Q: The target is single-stranded DNA-binding protein from Deinococcus: MTQKPQQQPQTQFYLVGKVPVEWTEESDGSVTVRAFNPLLGGFVTDARYYGAVQFEDMGRVQRIDRAAFEQAVRELQAAYSVPA

The starting antibody Fv is: VH: EVKLHQSGAELVNPGASVKISCKAPGYTFSSYITEWVKQRPGHGLEWIGEIWSSIRITNYNEKFKDKATFTADTSSNTAYMQLSSLTSDDSAVYYCAKALLRYWGQGTTVTVSS VL: DIELTQSPSSMYASLGERVTITCKASQDIDGELNWFQQKPGKSPKTLIYHADRLEDGVPSRFSGSGSGQDYSLIISSLEFEDMGIYYCLQYYSTTNTFGGGTKLELK

Co-folded model of the target and the binder:
Amino acid sequence: MTQKPQQQPQTQFYLVGKVPVEWTEESDGSVTVRAFNPLLGGFVTDARYYGAVQFEDMGRVQRIDRAAFEQAVRELQAAYSVPA
Amino acid sequence: EVKLHQSGAELVNPGASVKISCKAPGYTFSSYITEWVKQRPGHGLEWIGEIWSSIRITNYNEKFKDKATFTADTSSNTAYMQLSSLTSDDSAVYYCAKALLRYWGQGTTVTVSS
Amino acid sequence: DIELTQSPSSMYASLGERVTITCKASQDIDGELNWFQQKPGKSPKTLIYHADRLEDGVPSRFSGSGSGQDYSLIISSLEFEDMGIYYCLQYYSTTNTFGGGTKLELK
Repeated sequence: MTQKPQQQPQTQFYLVGKVPVEWTEESDGSVTVRAFNPLLGGFVTDARYYGAVQFEDMGRVQRIDRAAFEQAVRELQAAYSVPA
Repeated sequence: EVKLHQSGAELVNPGASVKISCKAPGYTFSSYITEWVKQRPGHGLEWIGEIWSSIRITNYNEKFKDKATFTADTSSNTAYMQLSSLTSDDSAVYYCAKALLRYWGQGTTVTVSS
Repeated sequence: DIELTQSPSSMYASLGERVTITCKASQDIDGELNWFQQKPGKSPKTLIYHADRLEDGVPSRFSGSGSGQDYSLIISSLEFEDMGIYYCLQYYSTTNTFGGGTKLELK
């Protein structure tokens, strides 16, 4: 008797231009999109990031893994906190 | 003001290669995106490409994909651009920049002898 | 690639004059545009990032505006040290592009 694993939210990561984006398909089928833009105060939700990923804007969207996403967020945070 | 330091001027023969370095002060700056820019005398700025050194992503302007190669050495906080198969059209000042083009190097002049 | 068209390509202006330089993108770039100043013999200097954000240490006479495809750099009252070439750059796509530049000369 095989027990099917409990389904987990499926999360994918992207760069949209220079903006790291987290795309999560929740267990109920809904989608959560979080984009890290330090010029906007950090993580934001914005329909344009959702649209860029959903329509696969190939001149703008690059798929990345979680480790790359987390590192890109750290680098952007560090870049924008360096004094002029 | 944050300042990037680039390697010195190069006078090279046609067909050769040159490697330009770009170093930021402080040990954490090697994690930033490094952008590379070309400016020929009397011409505007051209974006060559970028390297996200810590996540190993490179993006090239299609015009330069067979000309330029980006690398980085995180232990020395230094990014590099190699230009190959040099011709007179490659004679230019080359800039590095970081933090989404907010901090610039002083430029490296490359002169390809005719 | 996203094309940026700067206007004018060059201009003359008097001290104290209000100067407007424009940058038109070939598509909507959602405000992901920077402005740079380059003085003769010097590296470029960032003035404005994200269309309208003033870089630290840049005089308040500089400002940026625009959205969609249409962006402007404004110098409210021209100073002698403002002579040089001004560039826009978009970072909306994976590949960045510069505008052709605007040379600003003292009248």

Where do they meet?

A: Heavy-chain loops cover a helical stretch of the target, including A68, Q71, E75 and Y80, and reach its L15 and Q62. The light chain meets target L39, R48, G59 and R60, and both chains touch target K18. All structures and binding outcomes here are computed predictions, with no assay behind them. Numbering is sequential along each chain. Each variant is built on, and compared with, the template, meaning the best design so far.

Q: What does light-chain Y92F do?

A: It ranks about the same, so the template stays. Phenylalanine keeps both the packing and the backbone hydrogen bond with target R60, suggesting that tyrosine's hydroxyl is dispensable.

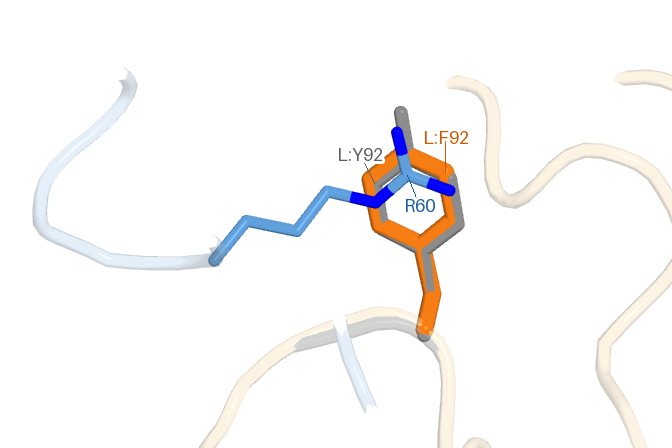
Light-chain Y92F beside target R60, with the old side chain gray, the new one orange and the target blue. In every panel, a dashed line is a polar contact in that particular model; the discussion ignores those that don't recur across predictions.

Q: And heavy-chain Y32W?

A: Predicted binding is essentially unchanged, and the replacement is dropped. Tyrosine rests against target A79, while the larger tryptophan only grazes E75 and A78.

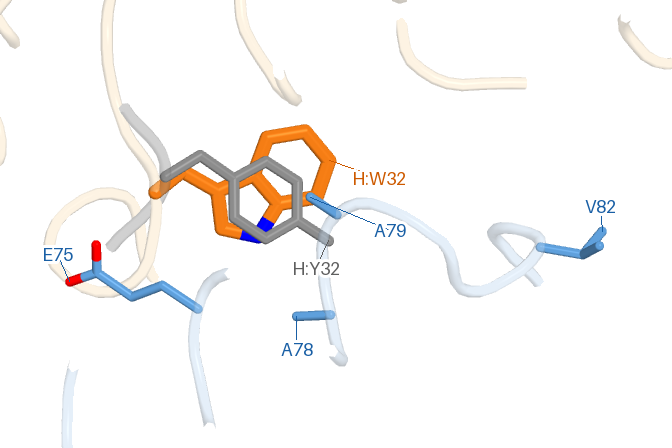
Heavy-chain Y32W with target E75, A78, A79 and V82.

Q: What about heavy-chain I33L?

A: It ranks better and becomes the template. Isoleucine makes no lasting target contact and leucine only brushes E75, so the benefit is probably indirect. Heavy-chain Y32 and A99 gain backbone hydrogen bonds to target E75 and Y80, and packing on K18 passes from light-chain Y91 to heavy-chain E50. Moving the side chain's branch point may let the loops settle differently.

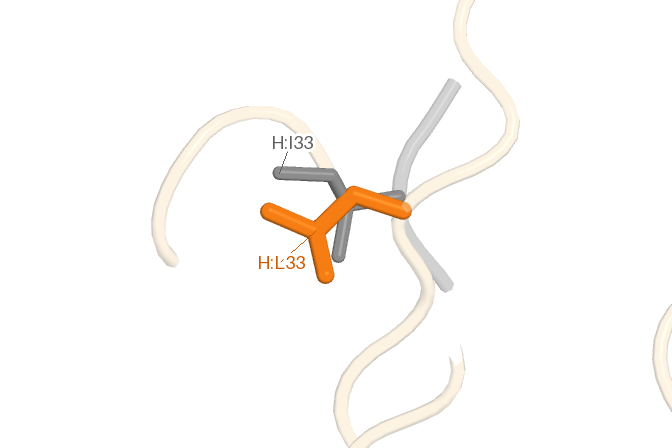
Heavy-chain I33L, with no target residue near enough to draw.

Q: How do heavy-chain W52F and I57F fare with light-chain T94S?

A: The variant scores far below the template and has no reliable pose. In the template, W52 lies against target L15, A72 and L76 and hydrogen-bonds to E75, I57 touches L15 and I64, and T94 binds K18 and G59 through its backbone. Phenylalanine cannot supply W52's hydrogen bond, but no single replacement can be blamed.

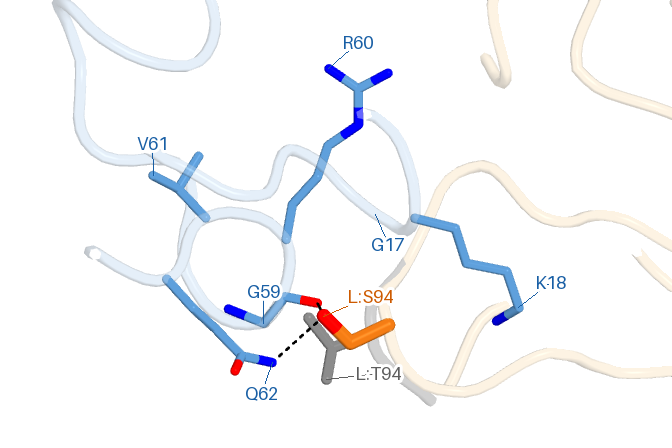
Light-chain T94S near target K18, G59 and R60.

Q: Heavy-chain R102N?

A: It ranks level with the template and is not kept. Asparagine gives up arginine's packing on target Y80. Heavy-chain A99's bond to Y80 and E50's packing on K18 also go, so these contacts seem expendable.

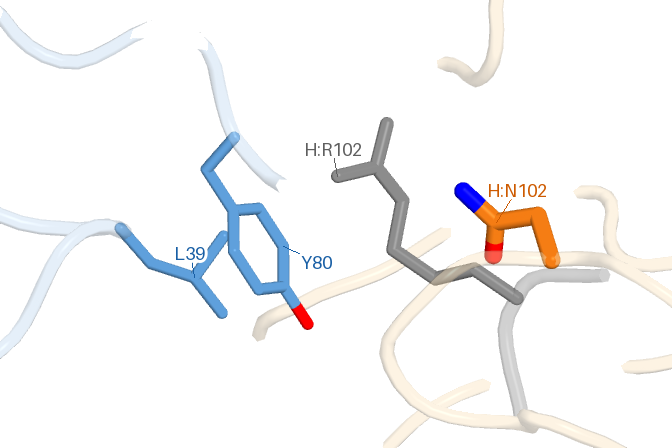
Heavy-chain R102N with target L39 and Y80.

Q: What happens with heavy-chain I55V and L100Q plus light-chain Y91W?

A: Predicted binding is far weaker, with no trustworthy pose. The variant shortens I55, which sits on target A68 and Q71, puts a polar group where L100 meets K18, and enlarges Y91, which skims G17, K18 and L39. Their effects cannot be separated.

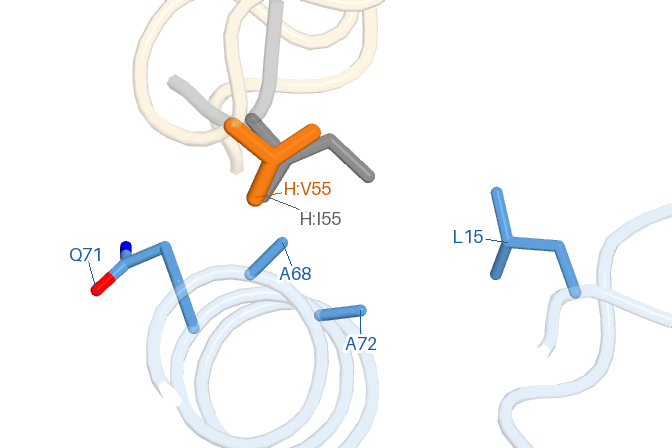
Heavy-chain I55V with target L15, A68, Q71 and A72.

Q: And light-chain T94W?

A: It ranks worse. Threonine makes backbone hydrogen bonds with target K18 and G59. Tryptophan keeps the K18 bond, bonds to the M58 and G59 backbone, and spreads over G17, G59, R60 and Q62. The backbone-to-backbone pairing with G59 is lost, which may outweigh the added surface.

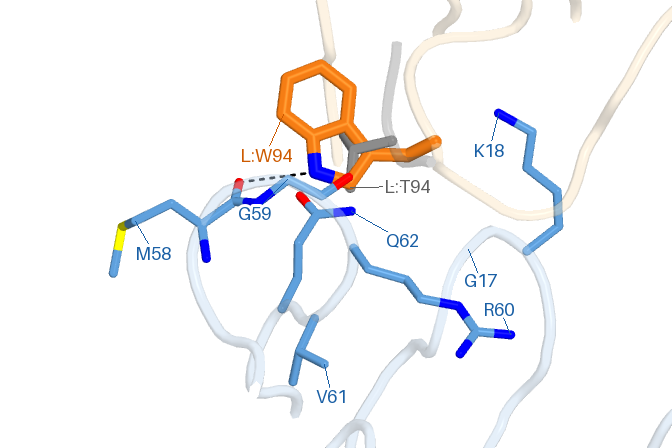
Light-chain T94W with target G17, K18, M58, G59, R60 and Q62.

Q: What does heavy-chain S54Y do?

A: The modelled interaction gets far weaker. Tyrosine still touches target Q71 but loses serine's hydrogen bond to E75, and heavy-chain W52 lets go of E75 and L76. The ring probably crowds this loop against the helix. New bonds from light-chain D30 and E32 to target R48 do not compensate.

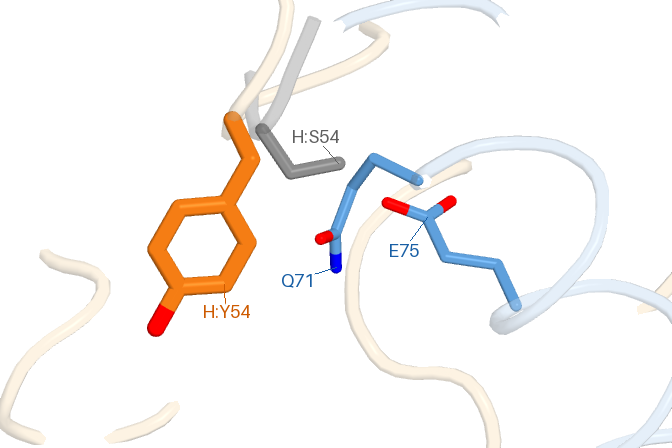
Heavy-chain S54Y with target Q71 and E75.

Q: Heavy-chain W52E?

A: It is expected to be a far weaker binder, and no dependable pose emerges. Glutamate likely fails to cover the nonpolar patch of target L15, A72 and L76, and brings negative charge toward E75, to which tryptophan donates a hydrogen bond.

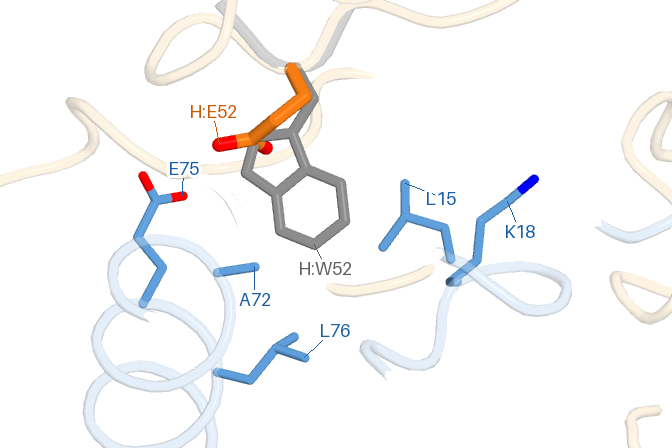
Heavy-chain W52E laid onto the template's pose, with target L15, K18, A72, E75 and L76.

Q: What about light-chain D30H, Y91F and Y92N together?

A: They score below the template. H30 touches target R48 without aspartate's salt bridge, F91 only grazes K18, and N92 leaves R60, just brushing G17. Losing the hold on either arginine could contribute.

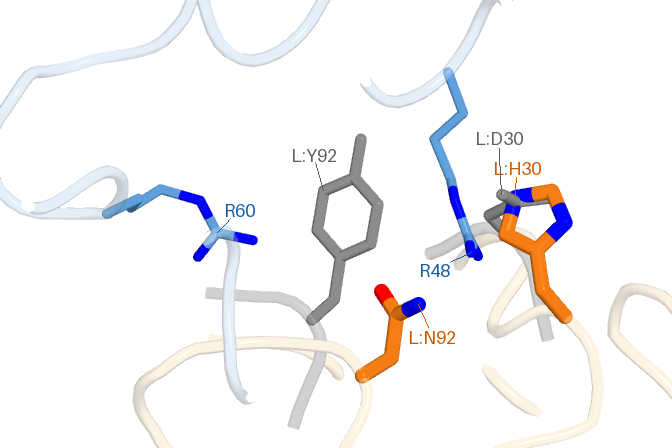
Light-chain Y92N and D30H with target R48 and R60.

Q: And heavy-chain N59W?

A: It ranks far worse. Asparagine hydrogen-bonds to target Q62, which tryptophan hardly touches. A compact polar partner seems to suit this glutamine, and a new bond from heavy-chain R102 to the target A79 backbone does not offset the change.

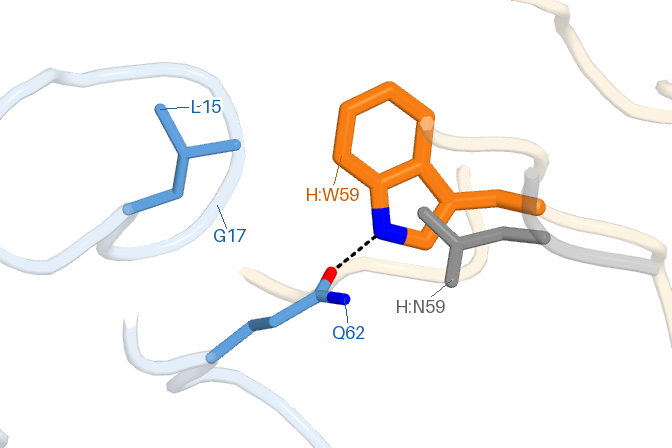
Heavy-chain N59W with target L15, G17 and Q62.

Q: How does light-chain Y92Q fare?

A: Predicted binding is weaker, despite new bonds elsewhere to target A79 and R48. Glutamine still lies against target R60 but loses the hydrogen bonds to it. Since phenylalanine keeps the backbone bond, an aromatic ring may help hold the loop against this arginine.

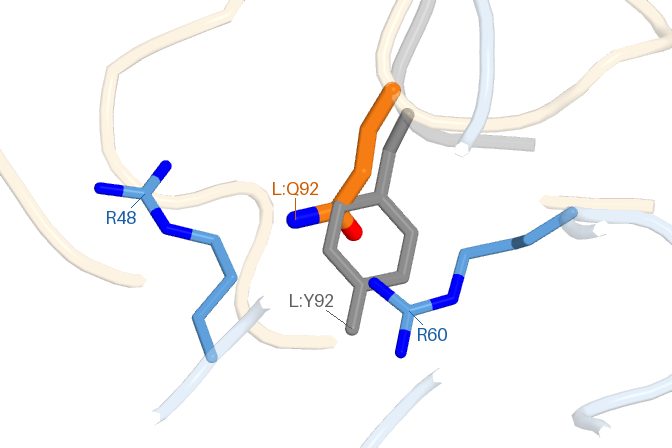
Light-chain Y92Q with target R48 and R60.

Q: Heavy-chain L33G?

A: It scores below the template. Leucine's faint contact with target E75 disappears, and heavy-chain Y32, E50 and S54 lose packing on E75, K18 and Q71. New contacts form with target D65, A72 and V82, suggesting a shifted fit once leucine no longer supports the loops.

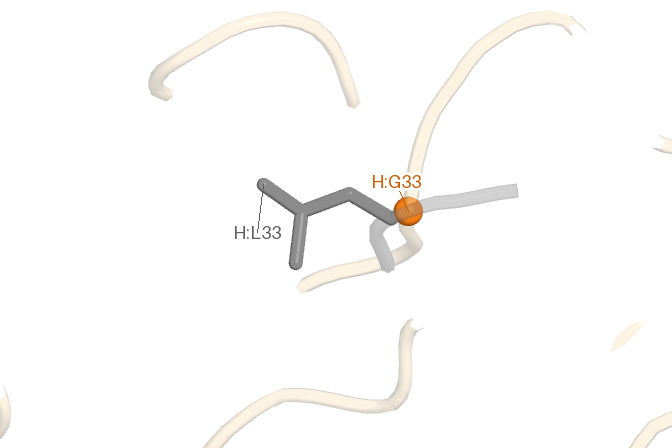
Heavy-chain L33G, with no target residue close enough to show.

Q: What does heavy-chain I55M do?

A: The modelled interaction gets much weaker. Methionine keeps target A68 but trades Q71 for I64, while heavy-chain W52 loses E75 and L76, as it does with S54Y. The longer, flexible side chain may unseat the loop.

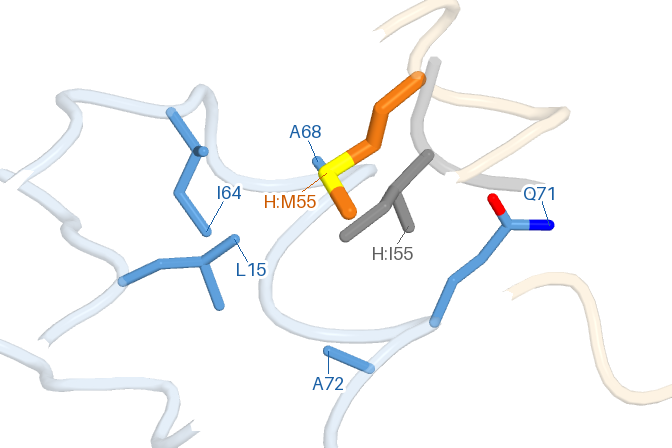
Heavy-chain I55M with target L15, I64, A68, Q71 and A72.

Q: What about heavy-chain L33R, E50L and R102M?

A: The variant ranks far worse and cannot be placed with confidence. It removes E50's salt bridge to target K18, adds positive charge at position 33 and replaces the arginine lying on Y80. Since R102N is tolerated, the other replacements are likelier causes, though neither is isolated.

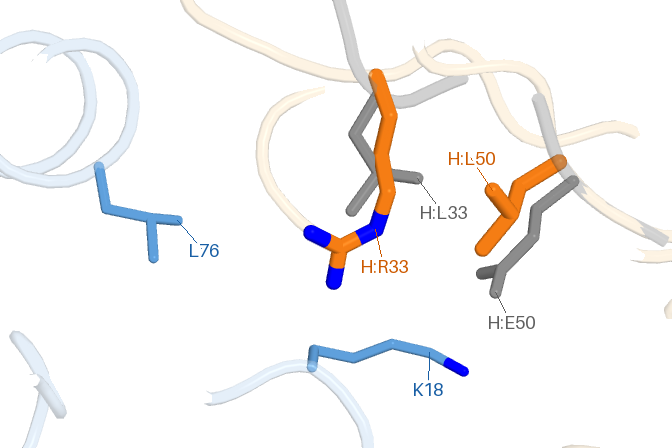
Heavy-chain L33R and E50L laid onto the template's pose, with target K18 and L76.

Q: And heavy-chain Y32H with light-chain E55M and Y92F?

A: This variant is expected to be a stronger binder and becomes the template. H32 keeps tyrosine's packing and backbone bond with target E75 and adds a side-chain hydrogen bond. Light-chain position 55 has no stable target contact before or after. F92 keeps its packing and backbone bond with R60, losing the hydroxyl's bond. Heavy-chain R102 gains a bond to the target A79 backbone, while A99 loses its bond to Y80. Histidine is a plausible source of the gain, but is never tested alone.

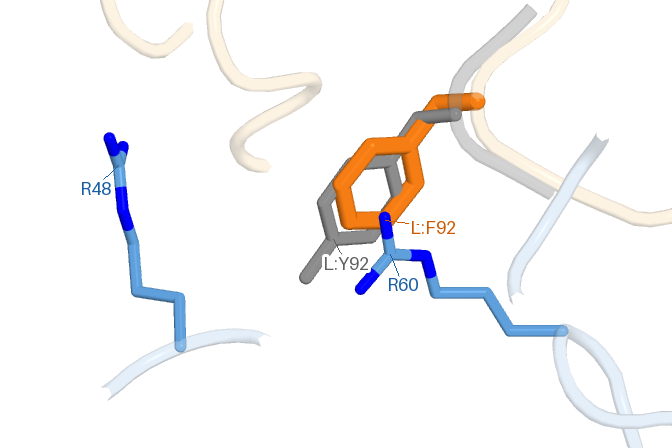
Light-chain Y92F with target R48 and R60.

Q: Which design is best overall?

A: The one carrying heavy-chain Y32H and I33L with light-chain E55M and Y92F. It ranks far better than the start, and its predicted interface is moderately confident.

Its sequence is: VH: EVKLHQSGAELVNPGASVKISCKAPGYTFSSHLTEWVKQRPGHGLEWIGEIWSSIRITNYNEKFKDKATFTADTSSNTAYMQLSSLTSDDSAVYYCAKALLRYWGQGTTVTVSS VL: DIELTQSPSSMYASLGERVTITCKASQDIDGELNWFQQKPGKSPKTLIYHADRLMDGVPSRFSGSGSGQDYSLIISSLEFEDMGIYYCLQYFSTTNTFGGGTKLELK

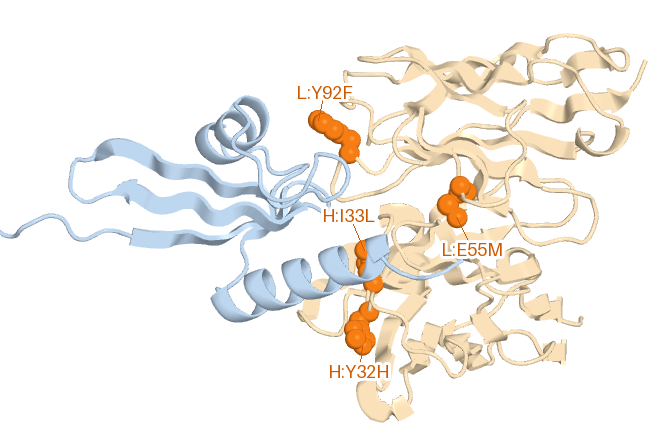
The final complex, with the target pale blue, the binder pale orange and side chains that differ from the start as orange spheres.

Q: What does this target want from a binder?

A: On the heavy chain, the predictions favor tryptophan at 52 over target L15 and A72, compact isoleucine at 55 against A68 and Q71, and leucine at 33, apparently as support. They favor hydrogen-bond donors around target E75, namely H32, W52 and a small S54, and asparagine at 59 facing Q62.

The target's basic residues also appear to carry the interface. The best design pairs K18 with heavy-chain E50 and R48 with light-chain D30, though neither acid is tested alone. At light-chain 92 the predictions favor an aromatic ring against R60, and at 94 threonine, whose backbone pairs with target G59.

They argue against acid at heavy-chain 52, glycine at 33, methionine at 55 and large rings at 54 or 59, and against glutamine at light-chain 92 or tryptophan at 94.